# A nanobody against a DUF2188 domain-containing protein from Sebaldella

Target sequence: MGINQHVILEDEEWQVKGDGNMQATKVFDSQEEAVSYAKEISTYEKSKLIIHDEDGEICKKYDYMKEPQ

Starting nanobody, numbered sequentially like the target: QVQLVESGGGSVQAGGSLRLSCAASGRTDITVLMAWFRQAPGKERENVAVILVRIGKTYYAESVKGRFTISRDNAKNTVYLQMNSLKPEDTAVYYCAAFAVDDSGDSPSPVTLYWGQGTQVTVSS

Predicted complex (target, then binder):
């Protein structure tokens, strides 16, 4: 099970961050771009993807820990 | 939803090279990873290489590092496996796989794995 990924708006940038990391792995102009990036990481690592809205609230979660069907 | 067709398999002497291709069609827009797996007679199917579709990062099984290269042609929706310095133990049926995530609904979907039919690679001494 890999490290969960967050998509969050900080410092006017949509950031992809792993759980426990203070620094973003990558930053984007839009949430959609950040989600596309993080989704690949979470799928490979079999981890959760936690998406935050512009207010910082969790608005969507994907759980990629299950084996593919 | 995703169709995968492998090609490029065949027989080769040890030390030789082969290049496998995997053409993807259908819902390629929801594909997040593509991979090569192989299954030798009497063994379980094992992952050989993975490529993250948008990011482009690649990962390899230890047994093939330095000899095999996975790559992707964005324009053709095609993934390749360049196999160099082939050994008899590389003999297997090679399968292309696509990991798809369809999150267009209200609830997250699980990862779906699509397989090609496989292509035989035989490496003789």
């Amino acid at each position: 099970m890999g490290i969960n990924q967050h998509v969050i708006l900080e410092d006017e940038e949509w950031q992809v961050k792993g759980d426990g990391n203070m620094q973003a792995t990558k930053v984007f102009d839009s949430q959609e771009e950040a989600v596309s990036y993080a989704k690949e990481i979470s799928t490979y690592e079999k981890s959760k993807l936690i998406i935050h809205d512009e207010d910082g609230e969790i608005c969507k979660k994907y759980d990629y820990m299950k084996e593919p069907q | 939803q995703v169709q995968l067709v492998e090609s490029g398999g065949g027989s080769v002497q040890a030390g030789g090279s082969l290049r496998l291709s995997c053409a993807a069609s259908g819902r390629t827009d929801i594909t997040v990873l593509m991979a090569w797996f192989r299954q030798a007679p009497g063994k379980e199917r094992e992952n050989v290489a993975v490529i993250l579709v948008r990011i482009g990062k690649t990962y390899y099984a230890e047994s093939v590092k330095g000899r095999f290269t996975i790559s992707r042609d964005n324009a053709k929706n095609t993934v390749y496996l360049q196999m160099n310095s082939l050994k008899p133990e590389d003999t297997a049926v090679y399968y292309c796989a696509a990991f798809a995530v369809d999150d267009s609904g209200d609830s997250p979907s699980p990862v779906t794995l699509y397989w090609g039919q496989g292509t035989q690679v035989t490496v003789s001494s």

All structures and binding effects described here were inferred by computation, not observed in experiments.

## Contacts from CDR2 and CDR3

The predicted verdict on Val53→His with Asp103→Lys was greatly reduced binding relative to the starting nanobody, which served as the reference. In CDR2, the backbone of Val53 had hydrogen-bonded to target Glu40. In CDR3, Asp103 had formed a salt bridge with target Lys39 and a hydrogen bond with target Tyr62. The mutant could not be placed reliably on the target. Lysine facing lysine may have been repulsive, though the histidine could also have contributed.

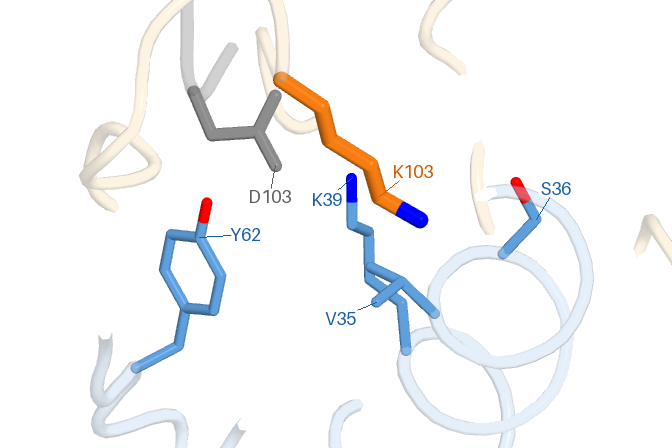
Asp103→Lys laid onto the reference pose near target Lys39 and Tyr62, with the old side chain gray, the new one orange and target residues blue. These views use one predicted model apiece and draw its polar contacts as dashes; the discussion ignores those that don't recur across predictions.

The complex bearing Val53→Arg and Tyr59→Trp was predicted to be far looser than the reference. Binder Tyr59 had rested against target Tyr44. Tryptophan is also aromatic but needs more room, and arginine added length and charge beside the backbone bond to target Glu40. With no dependable pose, neither explanation could be checked.

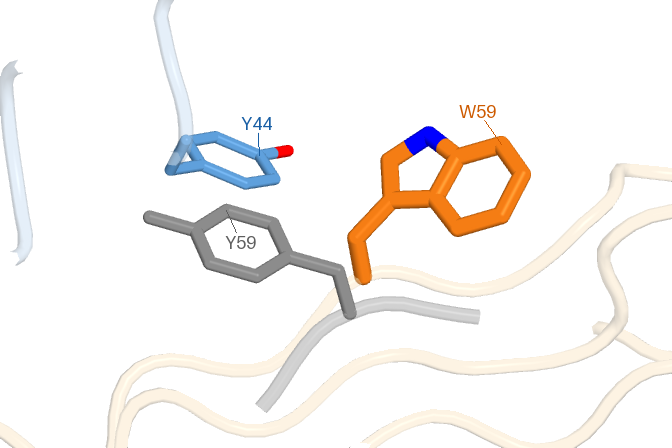
Tyr59→Trp beside target Tyr44.

Predicted affinity for the Tyr59→Leu, Leu113→Met mutant fell sharply. Leucine removed the ring that had met target Tyr44. Leu113, in CDR3, had lain against target Pro68 and shared a backbone hydrogen bond with target Gln69, which methionine could in principle keep. No convincing pose emerged, and the reference remained the starting nanobody.

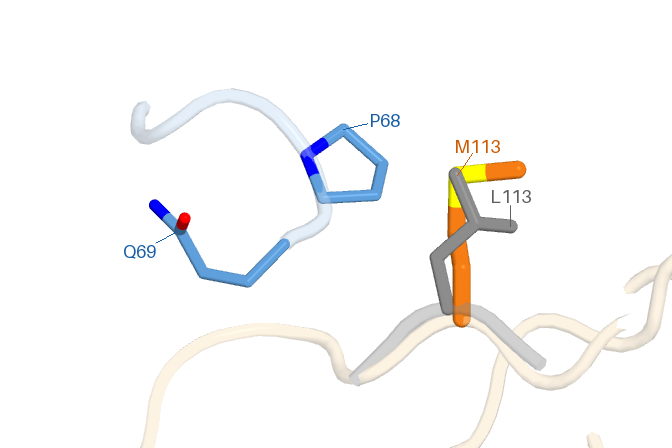
Leu113→Met beside target Pro68 and Gln69.

## The CDR2 loop on the target helix

The computed effect of Arg54→Phe with Ile55→Ala was favorable. Arg54 had contacted target Ser36 and Glu40, whereas phenylalanine covered target Phe28, Glu33, Ser36 and Tyr37. Ala55 kept isoleucine's contact with target Tyr37 but gave up its packing against Glu40 and Ile41, and binder Leu52 lost touch with target Tyr44. Both mutated positions retained their backbone hydrogen bonds to target Glu40.

A flat, nonpolar ring plausibly suited the patch around the target's two aromatic residues, perhaps with alanine making room. The pair was carried forward as the new reference.

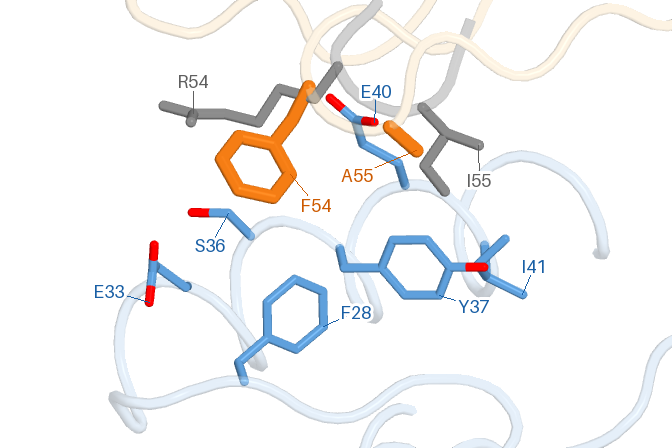
Arg54→Phe and Ile55→Ala among target Phe28, Glu33, Ser36, Tyr37, Glu40 and Ile41.

With Leu33→Ile and Phe54→Arg, the modelled interaction suffered badly. Leu33, in CDR1, had lain against target Glu40, Thr43 and Tyr44, and isoleucine moved its branch point closer to the backbone. Restoring arginine removed the ring that reached target Phe28 and Tyr37. Either change might explain why the mutant found no reliable pose.

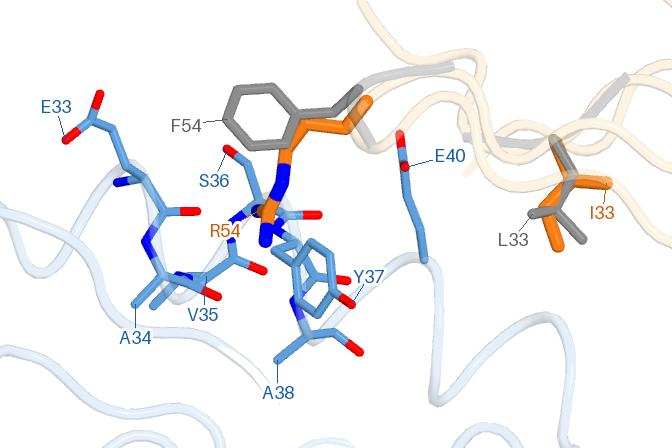
Phe54→Arg and Leu33→Ile laid onto the reference pose near target Glu33, Ser36, Tyr37 and Glu40.

## CDR1 and the surrounding contacts

For Val32→Lys with Gly105→Asp, the computed verdict was much weaker binding. Val32, in CDR1, had nestled against target Lys39, Glu40 and Thr43, while Gly105, in CDR3, only grazed target Lys60. Both new charges had an opposite charge nearby, yet no trustworthy pose resulted. A long, charged side chain may have fitted poorly in valine's place, or the loop may have needed glycine's flexibility.

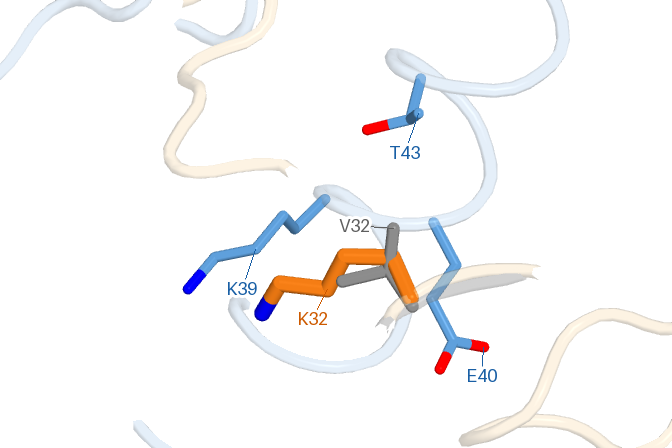
Val32→Lys laid onto the reference pose near target Lys39, Glu40 and Thr43.

The Val32→Pro, Phe54→Leu mutant was expected to form a much looser complex. Pro32 touched only target Glu40, losing Lys39 and Thr43. Leu54 kept its backbone bond and packed against target Ser36 and Glu40, but no longer reached Phe28, Glu33 or Tyr37. Binder Leu52 regained target Tyr44, while binder Val111 lost target Tyr64. Leucine was nonpolar like phenylalanine, but apparently lacked the reach to cover the same surface.

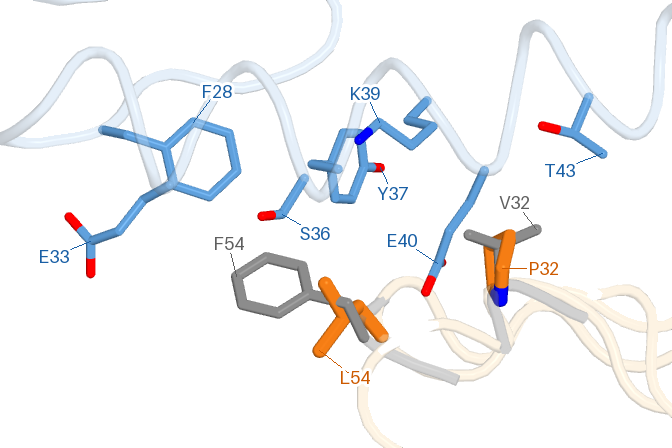
Phe54→Leu and Val32→Pro with target Phe28, Glu33, Ser36, Tyr37, Lys39, Glu40 and Thr43.

Computed affinity dropped steeply with Leu52→Asp and Asp103→Tyr. Leu52, in CDR2, had packed against target Glu40, so aspartate risked pairing two negative charges. Tyrosine removed the carboxylate that bridged to target Lys39 and, in this reference, hydrogen-bonded to target Tyr64. These remained inferences, since the mutant had no well-defined pose.

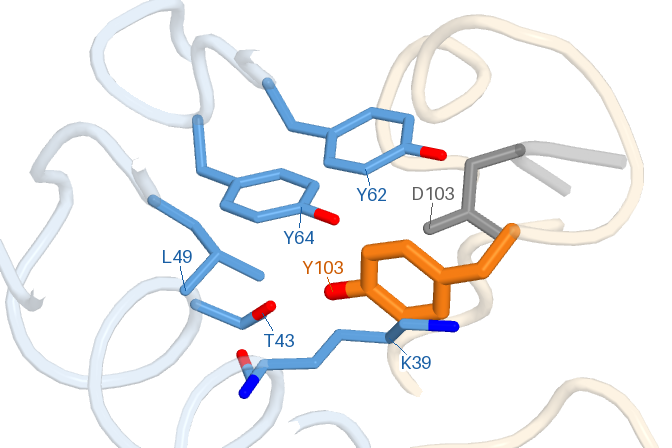
Asp103→Tyr laid onto the reference pose near target Lys39, Thr43, Tyr62 and Tyr64.

The predicted effect of Leu33→Pro with Leu52→Val was strongly unfavorable. Both leucines had contacted target Glu40, with Leu33 also covering target Thr43 and Tyr44. The replacements were shorter, and proline also constrained the backbone. Poorer filling against the helix could explain why the placement became uncertain.

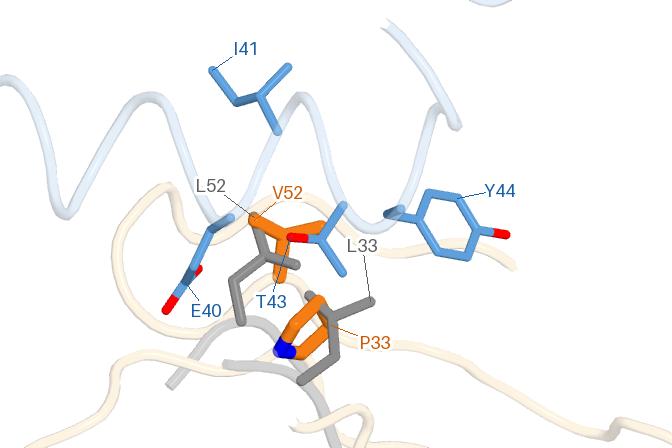
Leu33→Pro and Leu52→Val near target Glu40, Ile41, Thr43 and Tyr44.

The modelled interaction benefited from Leu33→Phe with Phe99→Tyr. Phe33 packed against target Thr43 and Tyr44, giving up Glu40, and Tyr99 in CDR3 kept the contact with target Pro68. Binder Leu52 returned to target Tyr44, while binder Val111 and Leu113 lost their packing against target Tyr64 and Pro68, respectively. An aromatic neighbour may have suited target Tyr44, but the contacts alone did not explain the gain. Both mutations entered the reference.

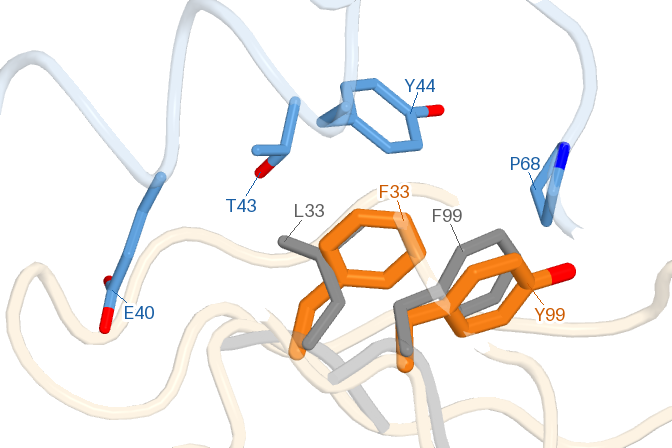
Leu33→Phe and Phe99→Tyr with target Glu40, Thr43, Tyr44 and Pro68.

The verdict predicted for Phe33→Ile with Ala55→Ile was a large loss of binding. Ile33 still met target Thr43 and Tyr44. Ile55 added target Ile41 to its existing contacts, and binder Leu113 recovered target Pro68. Touching more residues therefore did not ensure a better outcome. Losing the ring or crowding binder Phe54 might have mattered, but the contacts offered no clear cause.

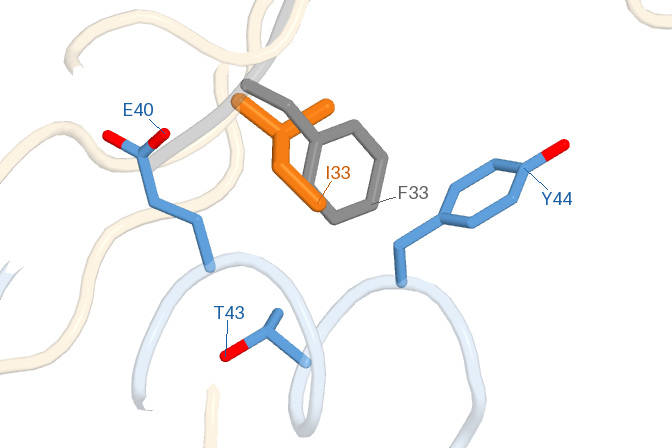
Phe33→Ile near target Glu40, Thr43 and Tyr44.

With Leu52→Tyr and Thr112→Val, the modelled complex was far looser than the reference. Leu52 had lain against target Glu40 and Tyr44, whereas Thr112 in CDR3 merely brushed target Gln69. No reliable pose was found. Tyrosine may have been too bulky at this central position, although its effect was not separated from that of valine.

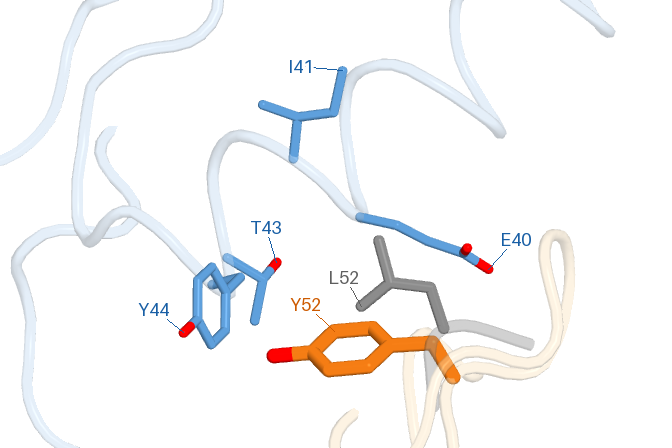
Leu52→Tyr near target Glu40, Ile41, Thr43 and Tyr44.

Expected affinity went down greatly with Phe33→Leu and Phe54→Arg, both returns to the starting residues. Leu33 kept target Thr43 and Tyr44, but Arg54 packed only against target Ser36, though its backbone bond survived. Binder Val53 lost its hydrogen bond to target Glu40, while binder Leu113 regained target Pro68. The result suggested that at least one of the two rings mattered, with the visible losses concentrated in CDR2.

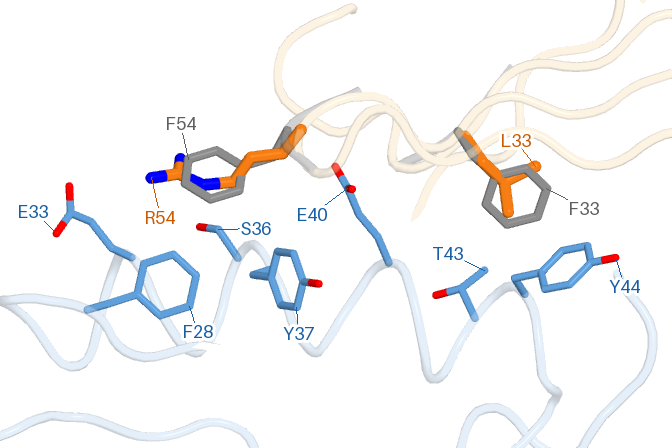
Phe54→Arg and Phe33→Leu with target Phe28, Glu33, Ser36, Tyr37, Glu40, Thr43 and Tyr44.

## Around target Lys39 and Tyr44

The computed effect of Phe33→His with Asp103→Lys was highly unfavorable. Histidine offered a smaller, more polar ring to target Thr43 and Tyr44, and lysine again reversed the charge facing target Lys39. Like the earlier mutant carrying Lys103, this one could not be positioned with confidence, consistent with a need for the salt bridge.

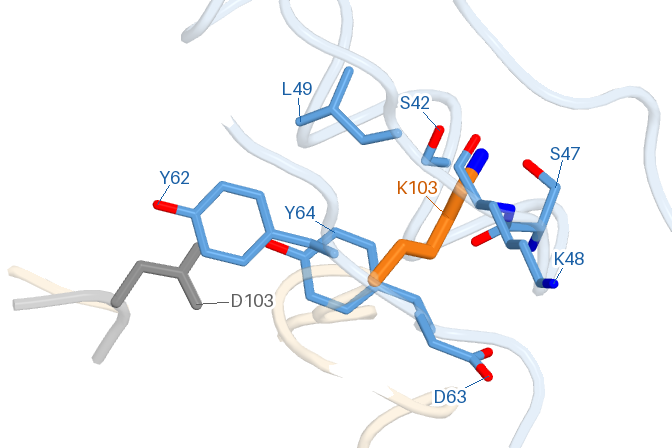
Asp103→Lys laid onto the reference pose near target Leu49, Tyr62, Asp63 and Tyr64.

The predicted interaction suffered greatly from Val32→Ile with Val50→Glu. Ile32 retained target Glu40 and Thr43 but lost Lys39. In CDR2, Glu50 kept valine's packing against target Tyr44 and added a hydrogen bond to it, while binder Leu113 lost its backbone bond to target Gln69. Partly burying a carboxylate can cost more than a hydrogen bond repays, which may have happened here.

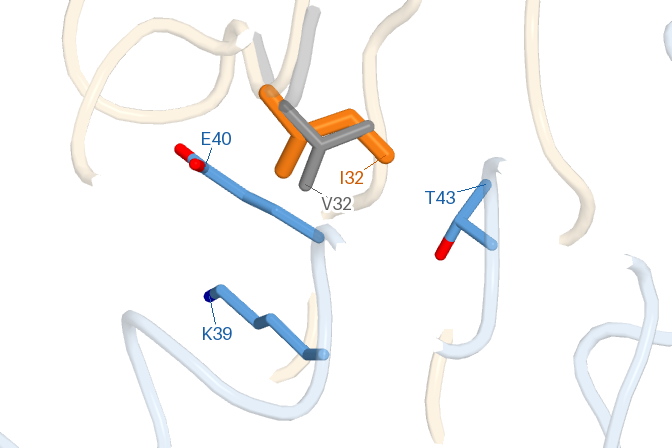
Val32→Ile beside target Lys39, Glu40 and Thr43.

For Phe54→Leu with Asp103→Gly, the modelled verdict was greatly reduced binding. Leu54 again withdrew from target Phe28, Glu33 and Tyr37. Gly103 made no lasting contact, giving up the salt bridge to target Lys39, the packing against Tyr62 and the hydrogen bond to Tyr64. Two separate parts of the interface thus lost contacts together.

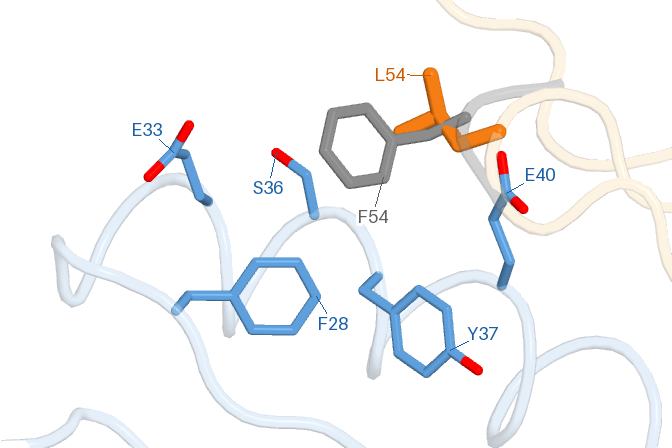
Phe54→Leu near target Phe28, Glu33, Ser36, Tyr37 and Glu40.

## CDR3 along the target's strand and tail

The complex bearing Gly105→Leu and Thr112→Ile was predicted to be about as tight as the reference, which was retained. Leu105 made no persistent contact where glycine had grazed target Lys60, and Ile112 only brushed target Gln69, as threonine had. Extra nonpolar bulk at the rim apparently found little to bury. The result also argued against a strict need for glycine at binder position 105.

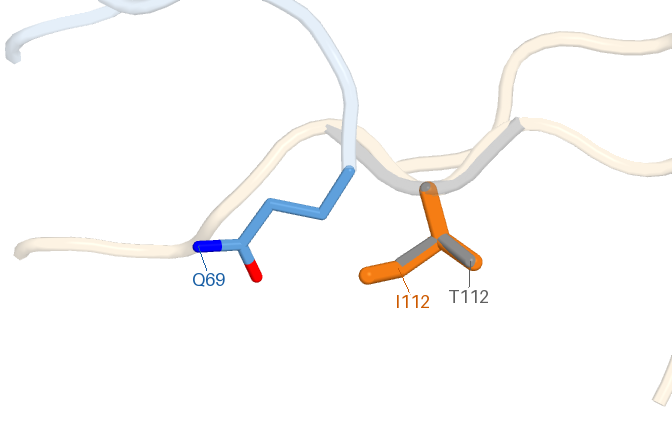
Thr112→Ile beside target Gln69.

Predicted affinity for the Phe54→Leu, Asp103→Asn mutant went far down. Leu54 showed the same reduced footprint as before. Asparagine, similar to aspartate in shape but uncharged, scarcely reached target Lys39. Binder Tyr99 lost target Pro68, and binder Val111 exchanged target Thr43 and its backbone bond with Gln69 for contacts with Glu67. Binder Leu52 gained target Ile41. The shifts suggested that the charge helped position CDR3, though Leu54 complicated that reading.

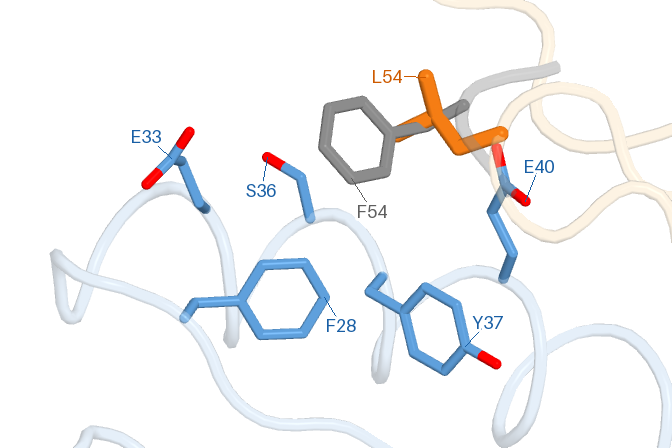
Phe54→Leu with target Phe28, Glu33, Ser36, Tyr37 and Glu40.

The computed effect of Pro108→Ser with Leu113→Val was favorable. Pro108 had no stable contact in the reference, whereas Ser108 packed against target Tyr62 and hydrogen-bonded to the backbone of target Asp63. Val113 preserved the backbone bond to target Gln69, and binder Asp103 gained packing against target Tyr64. A small hydroxyl side chain plausibly suited the exposed strand backbone, although serine was not tested alone. Both mutations were kept.

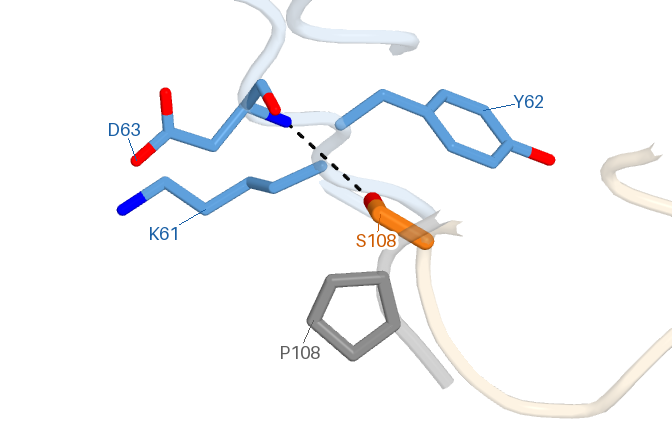
Pro108→Ser beside target Lys61, Tyr62 and Asp63.

## What the target asks of a binder

The best design combined Leu33→Phe, Arg54→Phe, Ile55→Ala, Phe99→Tyr, Pro108→Ser and Leu113→Val. It was predicted to bind far better than the starting nanobody, with a confidently modelled interface.

Final sequence: QVQLVESGGGSVQAGGSLRLSCAASGRTDITVFMAWFRQAPGKERENVAVILVFAGKTYYAESVKGRFTISRDNAKNTVYLQMNSLKPEDTAVYYCAAYAVDDSGDSSSPVTVYWGQGTQVTVSS

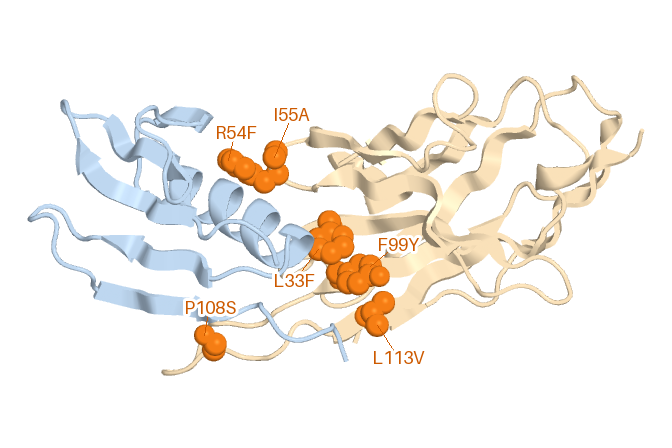
The whole final complex, with the target pale blue, the binder pale orange and side chains that differ from the start as orange spheres.

Because mutations came in pairs, individual preferences remained inferences. Along the target helix, the predictions favored an aromatic ring at binder position 54, reaching target Phe28 and Tyr37, with a small alanine beside it. The backbone of binder residues 53 to 55 hydrogen-bonded to target Glu40. Around target Thr43 and Tyr44, the favored binder surface was largely nonpolar: compact Val32 and Val50, medium-sized Leu52, and aromatic Phe33 and Tyr59.

In CDR3, the predictions favored a negative charge at position 103 facing target Lys39, and a small hydrogen-bond donor at 108 near the backbone of target Asp63. Binder Tyr99 and Val111 covered target Pro68, while the backbones of Val111 and Val113 paired with target Gln69.

The predictions argued against removing or reversing the charge of binder Asp103, replacing the rings at 33 and 54, and putting charges or prolines into the nonpolar patch at 32, 33, 50 and 52. Larger nonpolar side chains at the peripheral binder positions 105 and 112 brought no predicted gain.